User: Which surface does this nanobody cover on its target, small ribosomal subunit protein eS24 from Thermofilaceae?

Target: MSQSTLKIISERVNRMVPRREIIVEIEHWGGGTPTRQQIVETVRNILNLPSSDVVVVRKILTSYGACVTRAYIHVYDSESRARAFEPKYILKRNGLVQEQQQQG

Starting nanobody: EVQLVESGGGLVQPGGSLRLSCAASGFTLKNSAMAWFRQAPGKEREGVSGIRISDGSTYYADSVKGRFTISSDNAKNTVYLQMNSLRPEDTAVYYCARIVRLERGDTYFTFTFYWGKGTLVTVSS

Folding the sequences together gives this model.
């Protein structure tokens, strides 16, 4: 059984949005590099985020040596706030681009 | 011993539906974080859906939103994935997973995933 670690490198609350701006490092002993969705699931569950929170992964960097992944994350209290403040390309990468356009 | 056993896979035509089950033993689903992942031939395992049983919060990959629904039945210790409007690109081995936090600190956490054996879903005409 492989064991992983998640470490909060920094956390800042941007009160003007509001949002939490978090840098985490995930060590993946024998498990390979986590996917974006694994990062989201890990952050939501390991940090016990409220069910209404929306996790936006901004940037993912694998450290030289390939066993540590650094993720730059914004946490919003709603999807509408995330959509208001994140560029569209970030929303698209995080599966937050809305709108099944209703056919008229 | 923690065990996750998936079932409900099979061959289905495009547009069809399947319901996958993940029977858990060795732990109680209540207060667990559970997920479905899938792996298509030649591709990396990807997350499909997740559920935190304690508050019912759910997550869906963009590719399955509106078509798949994750749920649980605590009395049967089972997690389900209802898959509707199936497409050929949904063909994969589907795995149930449990995310477990092993050690907690203020800024340092250890965790692991427990995986089931998988159940094959084939969407083909």
């Amino acid at each position: 059984m492989s064991q992983s670690t998640l470490k909060i490198i920094s956390e800042r609350v941007n009160r003007m949005v509001p949002r939490r701006e978090i840098i985490v490092e995930i060590e993946h002993w024998g498990g390979g590099t986590p996917t974006r969705q694994q990062i989201v699931e890990t952050v939501r569950n390991i940090l016990n985020l409220p069910s209404s929170d929306v996790v936006v992964v901004r940037k993912i960097l694998t450290s030289y040596g390939a066993c540590v992944t650094r993720a730059y994350i914004h946490v919003y209290d709603s999807e509408s706030r995330a959509r208001a403040f994140e560029p569209k390309y970030i929303l698209k990468r995080n599966g937050l681009v809305q709108e099944q356009q209703q056919q008229g | 011993e923690v065990q996750l056993v998936e079932s409900g896979g099979g061959l289905v035509q495009p547009g069809g539906s399947l319901r996958l089950s993940c029977a858990a033993s060795g732990f109680t689903l209540k207060n667990s974080a559970m997920a479905w992942f899938r792996q298509a031939p030649g591709k990396e395992r990807e997350g499909v859906s997740g559920i935190r049983i304690s508050d019912g919060s759910t997550y869906y990959a963009d590719s399955v939103k509106g078509r798949f629904t994750i749920s649980s039945d605590n009395a049967k210790n089972t997690v389900y994935l209802q898959m509707n409007s199936l497409r050929p690109e949904d063909t994969a081995v589907y795995y149930c997973a449990r995310i477990v936090r092993l050690e907690r600190g203020d800024t340092y956490f250890t965790f692991t995933f427990y995986w089931g054996k998988g159940t094959l879903v084939t969407v083909s005409s």

Expert: It covers the target's first strand, a neighboring helix and the loop after that helix. CDR3 pairs with the strand through backbone hydrogen bonds, while CDR2 meets the helix and loop. All structures and outcomes here come from computation, and none has been checked by experiment. Numbering is sequential along each chain, not by an antibody scheme. Each design makes replacements in the reference, meaning the best binder so far, and is compared with it.

User: What do Asp55→Asn and Tyr59→Arg do in CDR2?

Expert: This design is predicted to bind worse, so the starting sequence remains the reference. Binder Tyr59 rests against target Val40, while Asp55 only grazes target Ser51. Losing the ring may cost nonpolar contact, but the variant has no reliable placement from which to check.

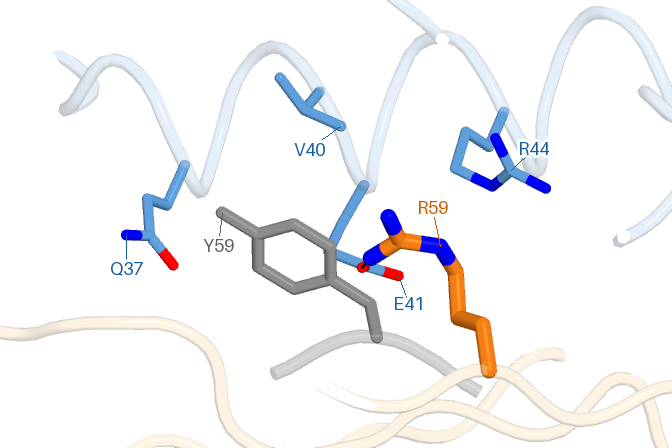
Tyr59→Arg, with the old side chain in gray, the new one in orange, and target Gln37, Val40, Glu41 and Arg44 in blue. Here and below, any dashes link polar atoms that lie close in one sampled model; the text follows the consensus of the predictions, so the two can differ.

User: What about Gly50→Tyr and Tyr59→Trp in CDR2, with Phe111→Asn and Tyr114→Leu in CDR3?

Expert: Predicted affinity is far lower. Binder Phe111 bridges the target's strand and helix, touching Leu6, Thr42 and Ile46, and a small polar asparagine seems ill suited to that largely nonpolar patch. Added bulk at binder positions 50 and 59 could also interfere, though the new contacts are uncertain.

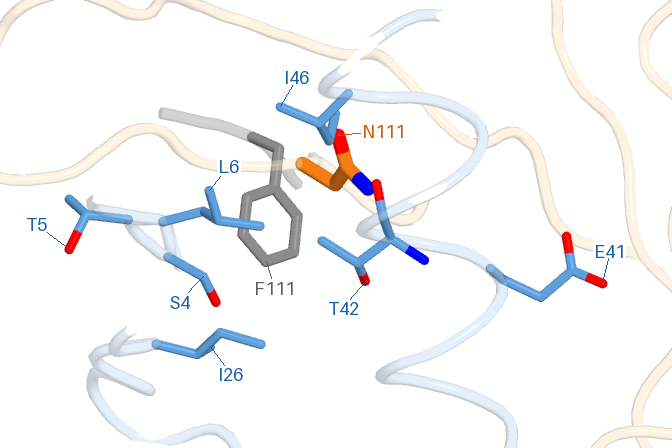
Phe111→Asn, overlaid on the reference pose, with target Ser4, Leu6, Thr42 and Ile46.

User: How do Ser57→Leu, Tyr59→His, Arg101→Tyr and Phe109→Tyr fare?

Expert: They give a better predicted binder, which becomes the reference. In CDR2, Leu57 lies against target Pro50, a nonpolar partner, where serine touched target Ser51. His59 trades contact with target Val40 for a hydrogen bond to Glu41 and packing against Arg44.

In CDR3, Tyr101 gives up arginine's hydrogen bond to the backbone of target Ile46 but covers both Asn45 and Ile46. Tyr109 keeps the backbone pairing with target Leu6, though its packing narrows to Ile46. The CDR2 gains may outweigh these losses, but no single replacement can be credited.

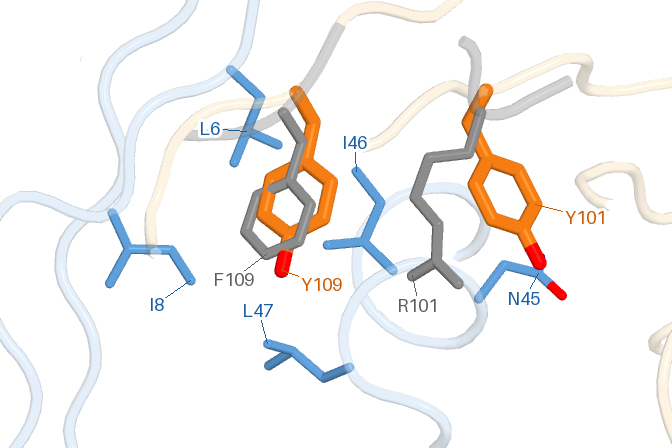
Phe109→Tyr and Arg101→Tyr with target Leu6, Ile8, Asn45, Ile46 and Leu47.

User: And Ala35→Glu in CDR1 with Leu57→Lys in CDR2?

Expert: The calculation strongly disfavors the pair. Binder Ala35 sits against target Glu41, so glutamate would probably crowd it and bring like charges together. Lysine may also suit target Pro50 less well than leucine does. Both ideas are inferences, since the variant's position is unresolved.

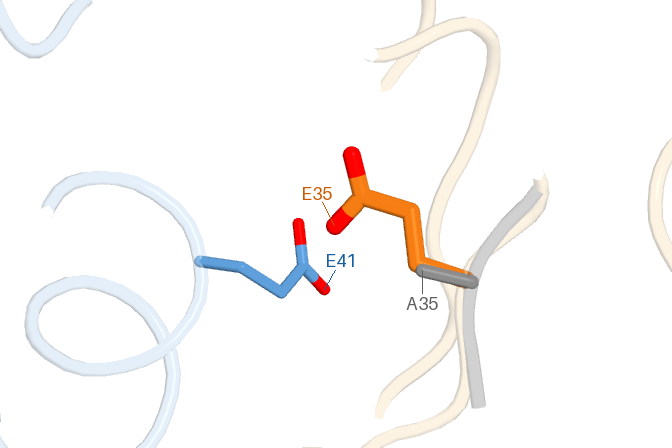
Ala35→Glu, superimposed on the reference pose, with target Glu41.

User: What happens with Gly50→Asn and Tyr101→Met?

Expert: The design is predicted to bind much worse. Binder Gly50 lightly brushes target Glu41, perhaps with little room for a side chain. Flexible methionine also lacks the flat ring that Tyr101 sets against the target helix. No dependable complex emerges to separate these possibilities.

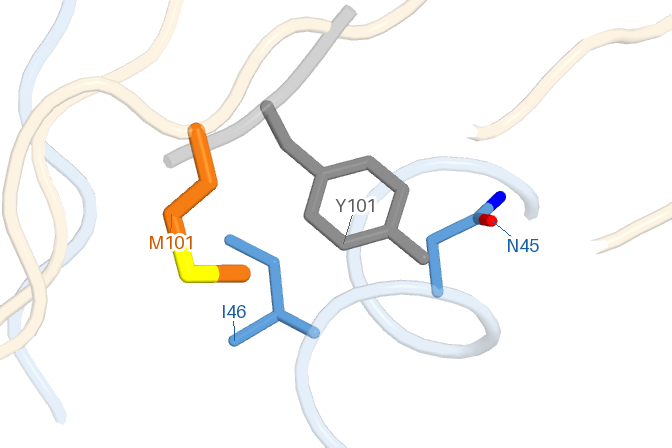
Tyr101→Met with target Asn45 and Ile46.

User: How about Gly50→Ser, Arg52→Phe, Tyr101→Trp and Tyr109→Phe?

Expert: This is a far poorer predicted binder. In the reference, CDR2's Arg52 hydrogen-bonds to the backbone of target Arg44, Asn48 and Leu49, around the helix's end. A phenylalanine side chain cannot donate those bonds. That is a plausible cause, although the other replacements and an uncertain pose leave it unproven.

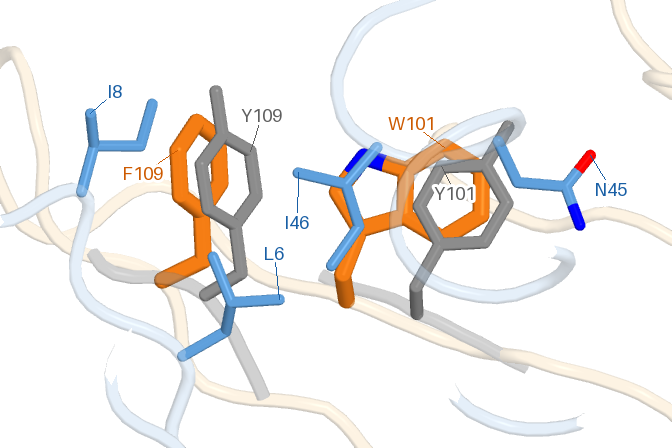
Tyr109→Phe and Tyr101→Trp with target Leu6, Ile8, Asn45 and Ile46.

User: Within CDR3, what comes of Ile99→Val, Tyr109→Gln, Phe111→Ile and Tyr114→Phe?

Expert: Predicted affinity drops sharply. The binder loses the ring at 109 that meets target Ile46 and the ring at 111 that reaches target Leu6, Ile26 and Thr42. Isoleucine is still hydrophobic, so size and shape may matter too, but the variant cannot be placed with confidence.

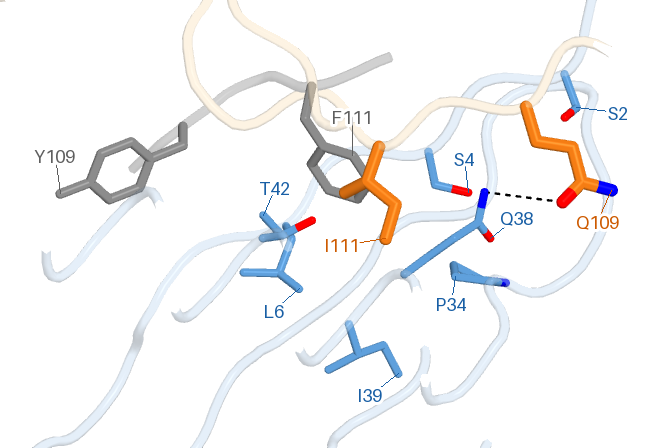
Phe111→Ile and Tyr109→Gln with target Ser4, Leu6, Gln38 and Thr42.

User: What about the neighbors Thr110→Ile and Phe111→Ser?

Expert: Together they are heavily disfavored by the calculation. Binder Thr110 touches target Gln3, while Phe111 spans the space between strand and helix. The new arrangement is unclear, but serine could in principle keep the backbone pairing, so lost side-chain packing seems the likelier problem.

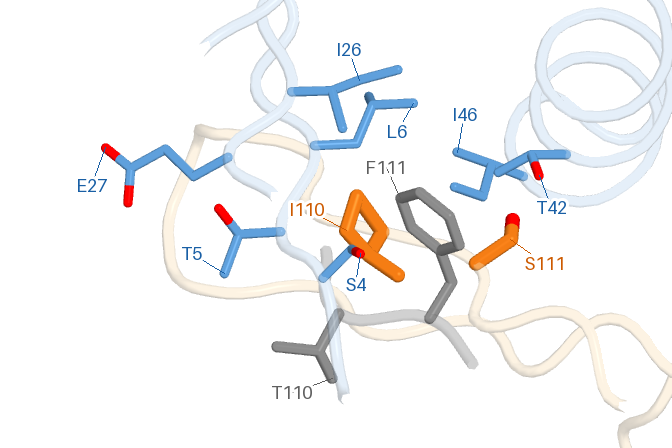
Phe111→Ser and Thr110→Ile, overlaid on the reference pose, with target Leu6, Ile26, Thr42 and Ile46.

User: And Gly50→Ser, Tyr108→Ile, Tyr109→Ser and Thr110→Val?

Expert: That combination is predicted to bind far worse. It alters a continuous stretch of CDR3, where Tyr108 meets target Thr5 and Lys7, Tyr109 meets target Ile46, and Thr110 meets target Gln3. Removing both rings may loosen this segment, though no trustworthy pose shows how.

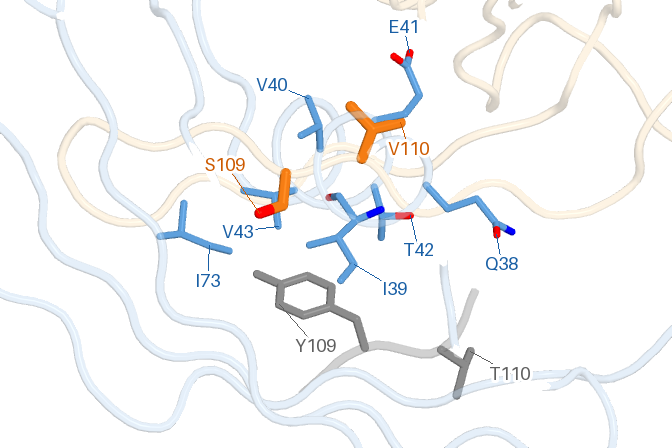
Tyr109→Ser and Thr110→Val, set onto the reference pose, with target Gln38 through Val43 and Ile73.

User: What do Ala33→Asn, Tyr101→Ser, Thr110→Glu and Phe113→Trp give?

Expert: They give a much poorer predicted binder. Ala33 in CDR1 and Tyr101 in CDR3 both touch target Asn45, and binder Phe113 leans on target Gln38. Shrinking one of these side chains while enlarging the others may spoil the fit along the helix, but the resulting geometry is uncertain.

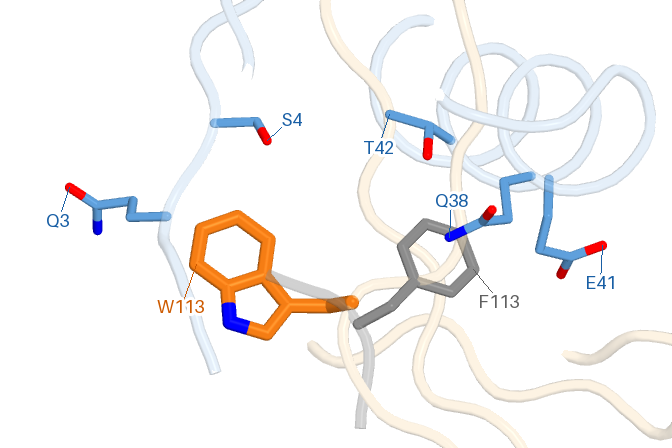
Phe113→Trp, superimposed on the reference pose, with target Gln38, Glu41 and Thr42.

User: How do Thr58→Tyr in CDR2 and Tyr108→Arg in CDR3 compare?

Expert: Predicted affinity is higher, and both enter the reference. Tyr58 keeps the backbone hydrogen bond to target Ser51 and adds packing against it. Arg108 loses contact with target Thr5 and stays against Lys7, putting positive charges close together. Elsewhere, binder Arg52 and Thr107 gain hydrogen bonds to the backbone of target Asn45 and Ile8, respectively. These additions may offset the repulsion, so arginine itself need not be helpful.

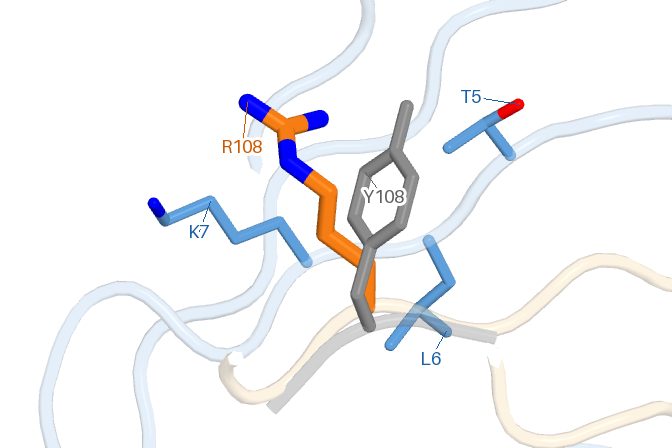
Tyr108→Arg with target Thr5, Leu6 and Lys7.

User: What if Tyr58→Phe is combined with Phe113→Tyr?

Expert: The design is predicted to bind much worse, although only hydroxyl groups change. Phe58 no longer holds target Ser51, and Tyr113 exchanges packing against target Gln38 and Glu41 for a hydrogen bond to Thr42. A salt bridge from binder Asp62 to target Arg83 also disappears. The new hydrogen bond apparently cannot repay these wider losses.

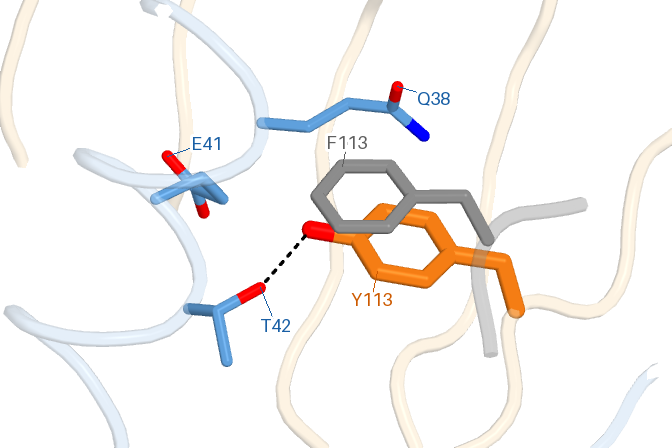
Phe113→Tyr with target Gln38, Glu41 and Thr42.

User: And Tyr58→Thr with Thr110→Ile?

Expert: The calculation disfavors this by a wide margin. Restoring threonine removes the ring beside target Ser51, while isoleucine puts a purely nonpolar group by target Gln3. Threonine at 58 served in earlier references, which casts suspicion on Ile110, but neither is isolated and the binding geometry is undetermined.

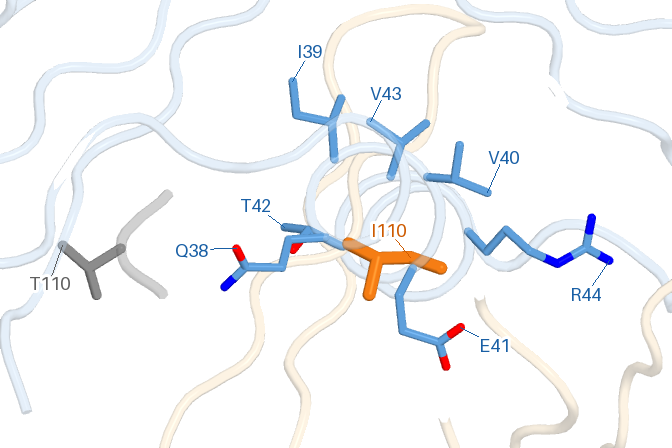
Thr110→Ile, overlaid on the reference pose, with target Gln38 through Arg44.

User: What is the effect of Arg108→Ile and Tyr109→Met?

Expert: Predicted affinity is much lower. Isoleucine would remove the repulsion with target Lys7, but methionine displaces the ring lying against target Ile8 and Ile46. That packing may matter more than the charge relief, a tentative reading without a reliable structure.

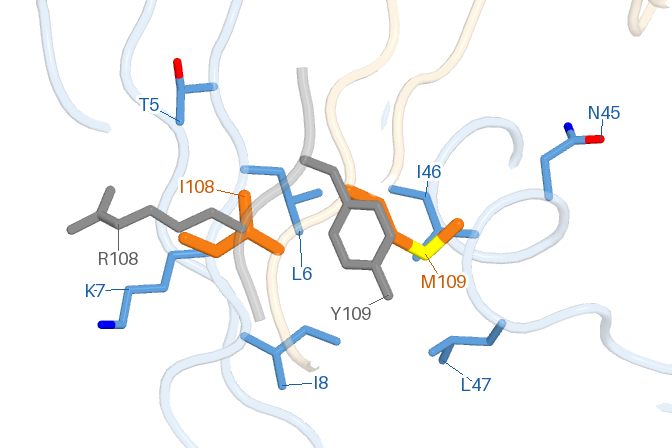
Tyr109→Met and Arg108→Ile, set onto the reference pose, with target Leu6, Lys7, Ile8 and Ile46.

User: How about Arg52→Asn and Tyr101→Thr?

Expert: The result is a far poorer predicted binder. Binder Arg52 hydrogen-bonds to target Asn48 and the Asn45 backbone, while Tyr101 covers target Asn45 and Ile46. Both new side chains can form hydrogen bonds but may be too short to reach. Where they would settle is unclear.

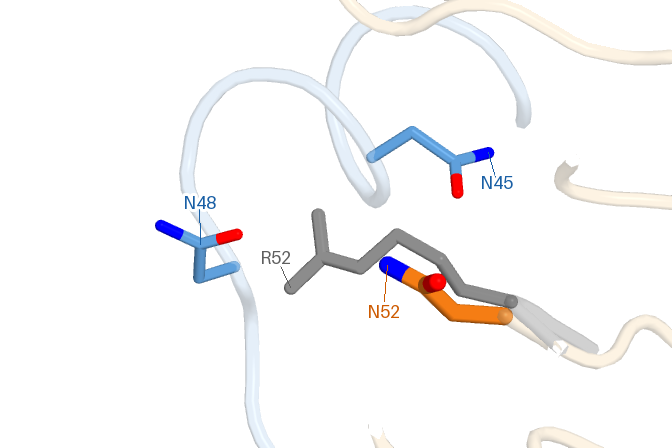
Arg52→Asn, superimposed on the reference pose, with target Asn45 and Asn48.

User: What follows from Ile99→Leu, Tyr101→Phe, Phe111→Tyr and Phe113→Leu in CDR3?

Expert: This set is predicted to bind far worse. Leu99 shifts from target Glu41 to Thr42 and Asn45, and Phe101 keeps tyrosine's partners. Tyr111 still pairs with target Ser4 but loses Leu6 and Ile26, suggesting that its hydroxyl is unwelcome in that nonpolar patch. The smaller Leu113 retains target Gln38 but loses Glu41, which may add to the cost.

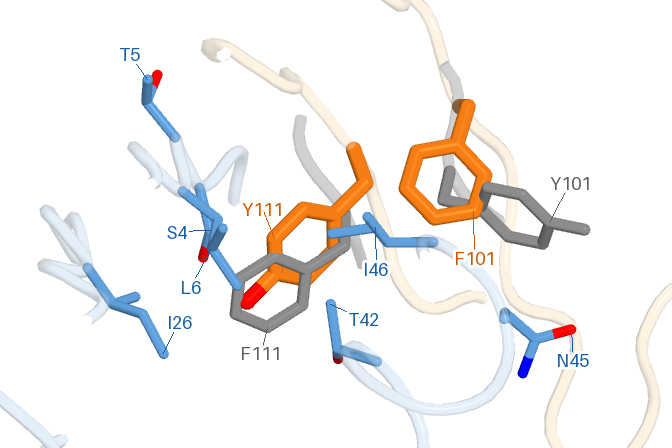
Phe111→Tyr and Tyr101→Phe with target Ser4, Leu6, Ile26, Asn45 and Ile46.

User: And Ile99→Leu with Glu103→Gln?

Expert: The calculation favors this design, making it the reference. Leu99 keeps isoleucine's contact with target Glu41 and extends to Thr42 and Asn45, so its different branching seems to fit the helix. That suggests the previous design suffered from its other replacements. Binder Arg108 also leaves target Lys7. Neither side chain at binder position 103 touches the target consistently, so contacts cannot explain any contribution from removing that charge.

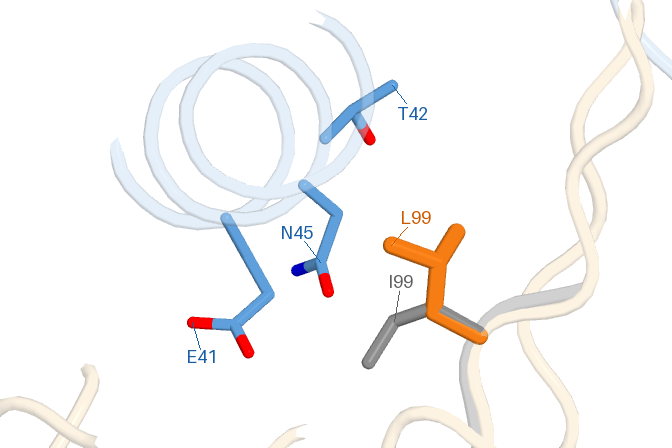
Ile99→Leu with target Glu41, Thr42 and Asn45.

User: Which design is best overall?

Expert: This latest reference is, with a confidently modelled interface and far higher predicted affinity than the start. It carries Ser57→Leu, Thr58→Tyr, Tyr59→His, Ile99→Leu, Arg101→Tyr, Glu103→Gln, Tyr108→Arg and Phe109→Tyr.

Final nanobody: EVQLVESGGGLVQPGGSLRLSCAASGFTLKNSAMAWFRQAPGKEREGVSGIRISDGLYHYADSVKGRFTISSDNAKNTVYLQMNSLRPEDTAVYYCARLVYLQRGDTRYTFTFYWGKGTLVTVSS

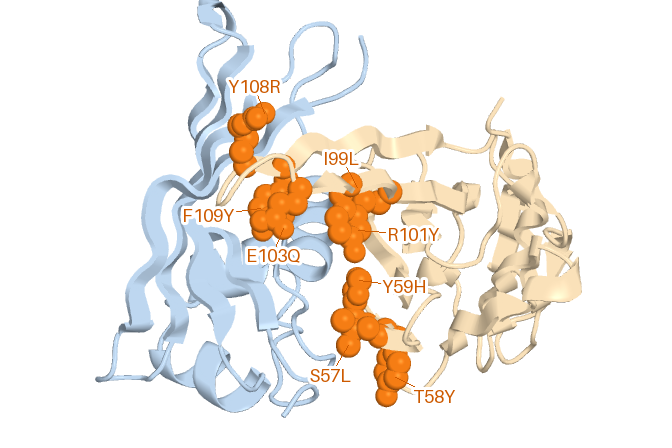
The whole final complex, with the target in pale blue, the binder in pale orange and side chains that differ from the start as orange spheres.

User: What does this target want from a binder?

Expert: The predictions favor a CDR3 whose backbone at 107, 109 and 111 pairs with target Ile8, Leu6 and Ser4, with phenylalanine at 111 reaching target Leu6, Ile26 and Thr42. Against the target helix, they favor leucine at binder position 99, tyrosines at 101 and 109, and phenylalanine at 113.

In CDR2, they favor a long hydrogen-bond donor at 52, leucine and tyrosine at 57 and 58 against the target loop, and histidine at 59 beside target Glu41. Framework Asp62 and Lys65 add salt bridges to target Arg83 and Glu79.

Disfavored designs shrink the rings facing the helix, add a hydroxyl at binder position 111 or 113, replace binder Gly50, Arg52 or Thr110, or put an acid beside target Glu41. Because every design combines replacements, each single-position preference remains an inference.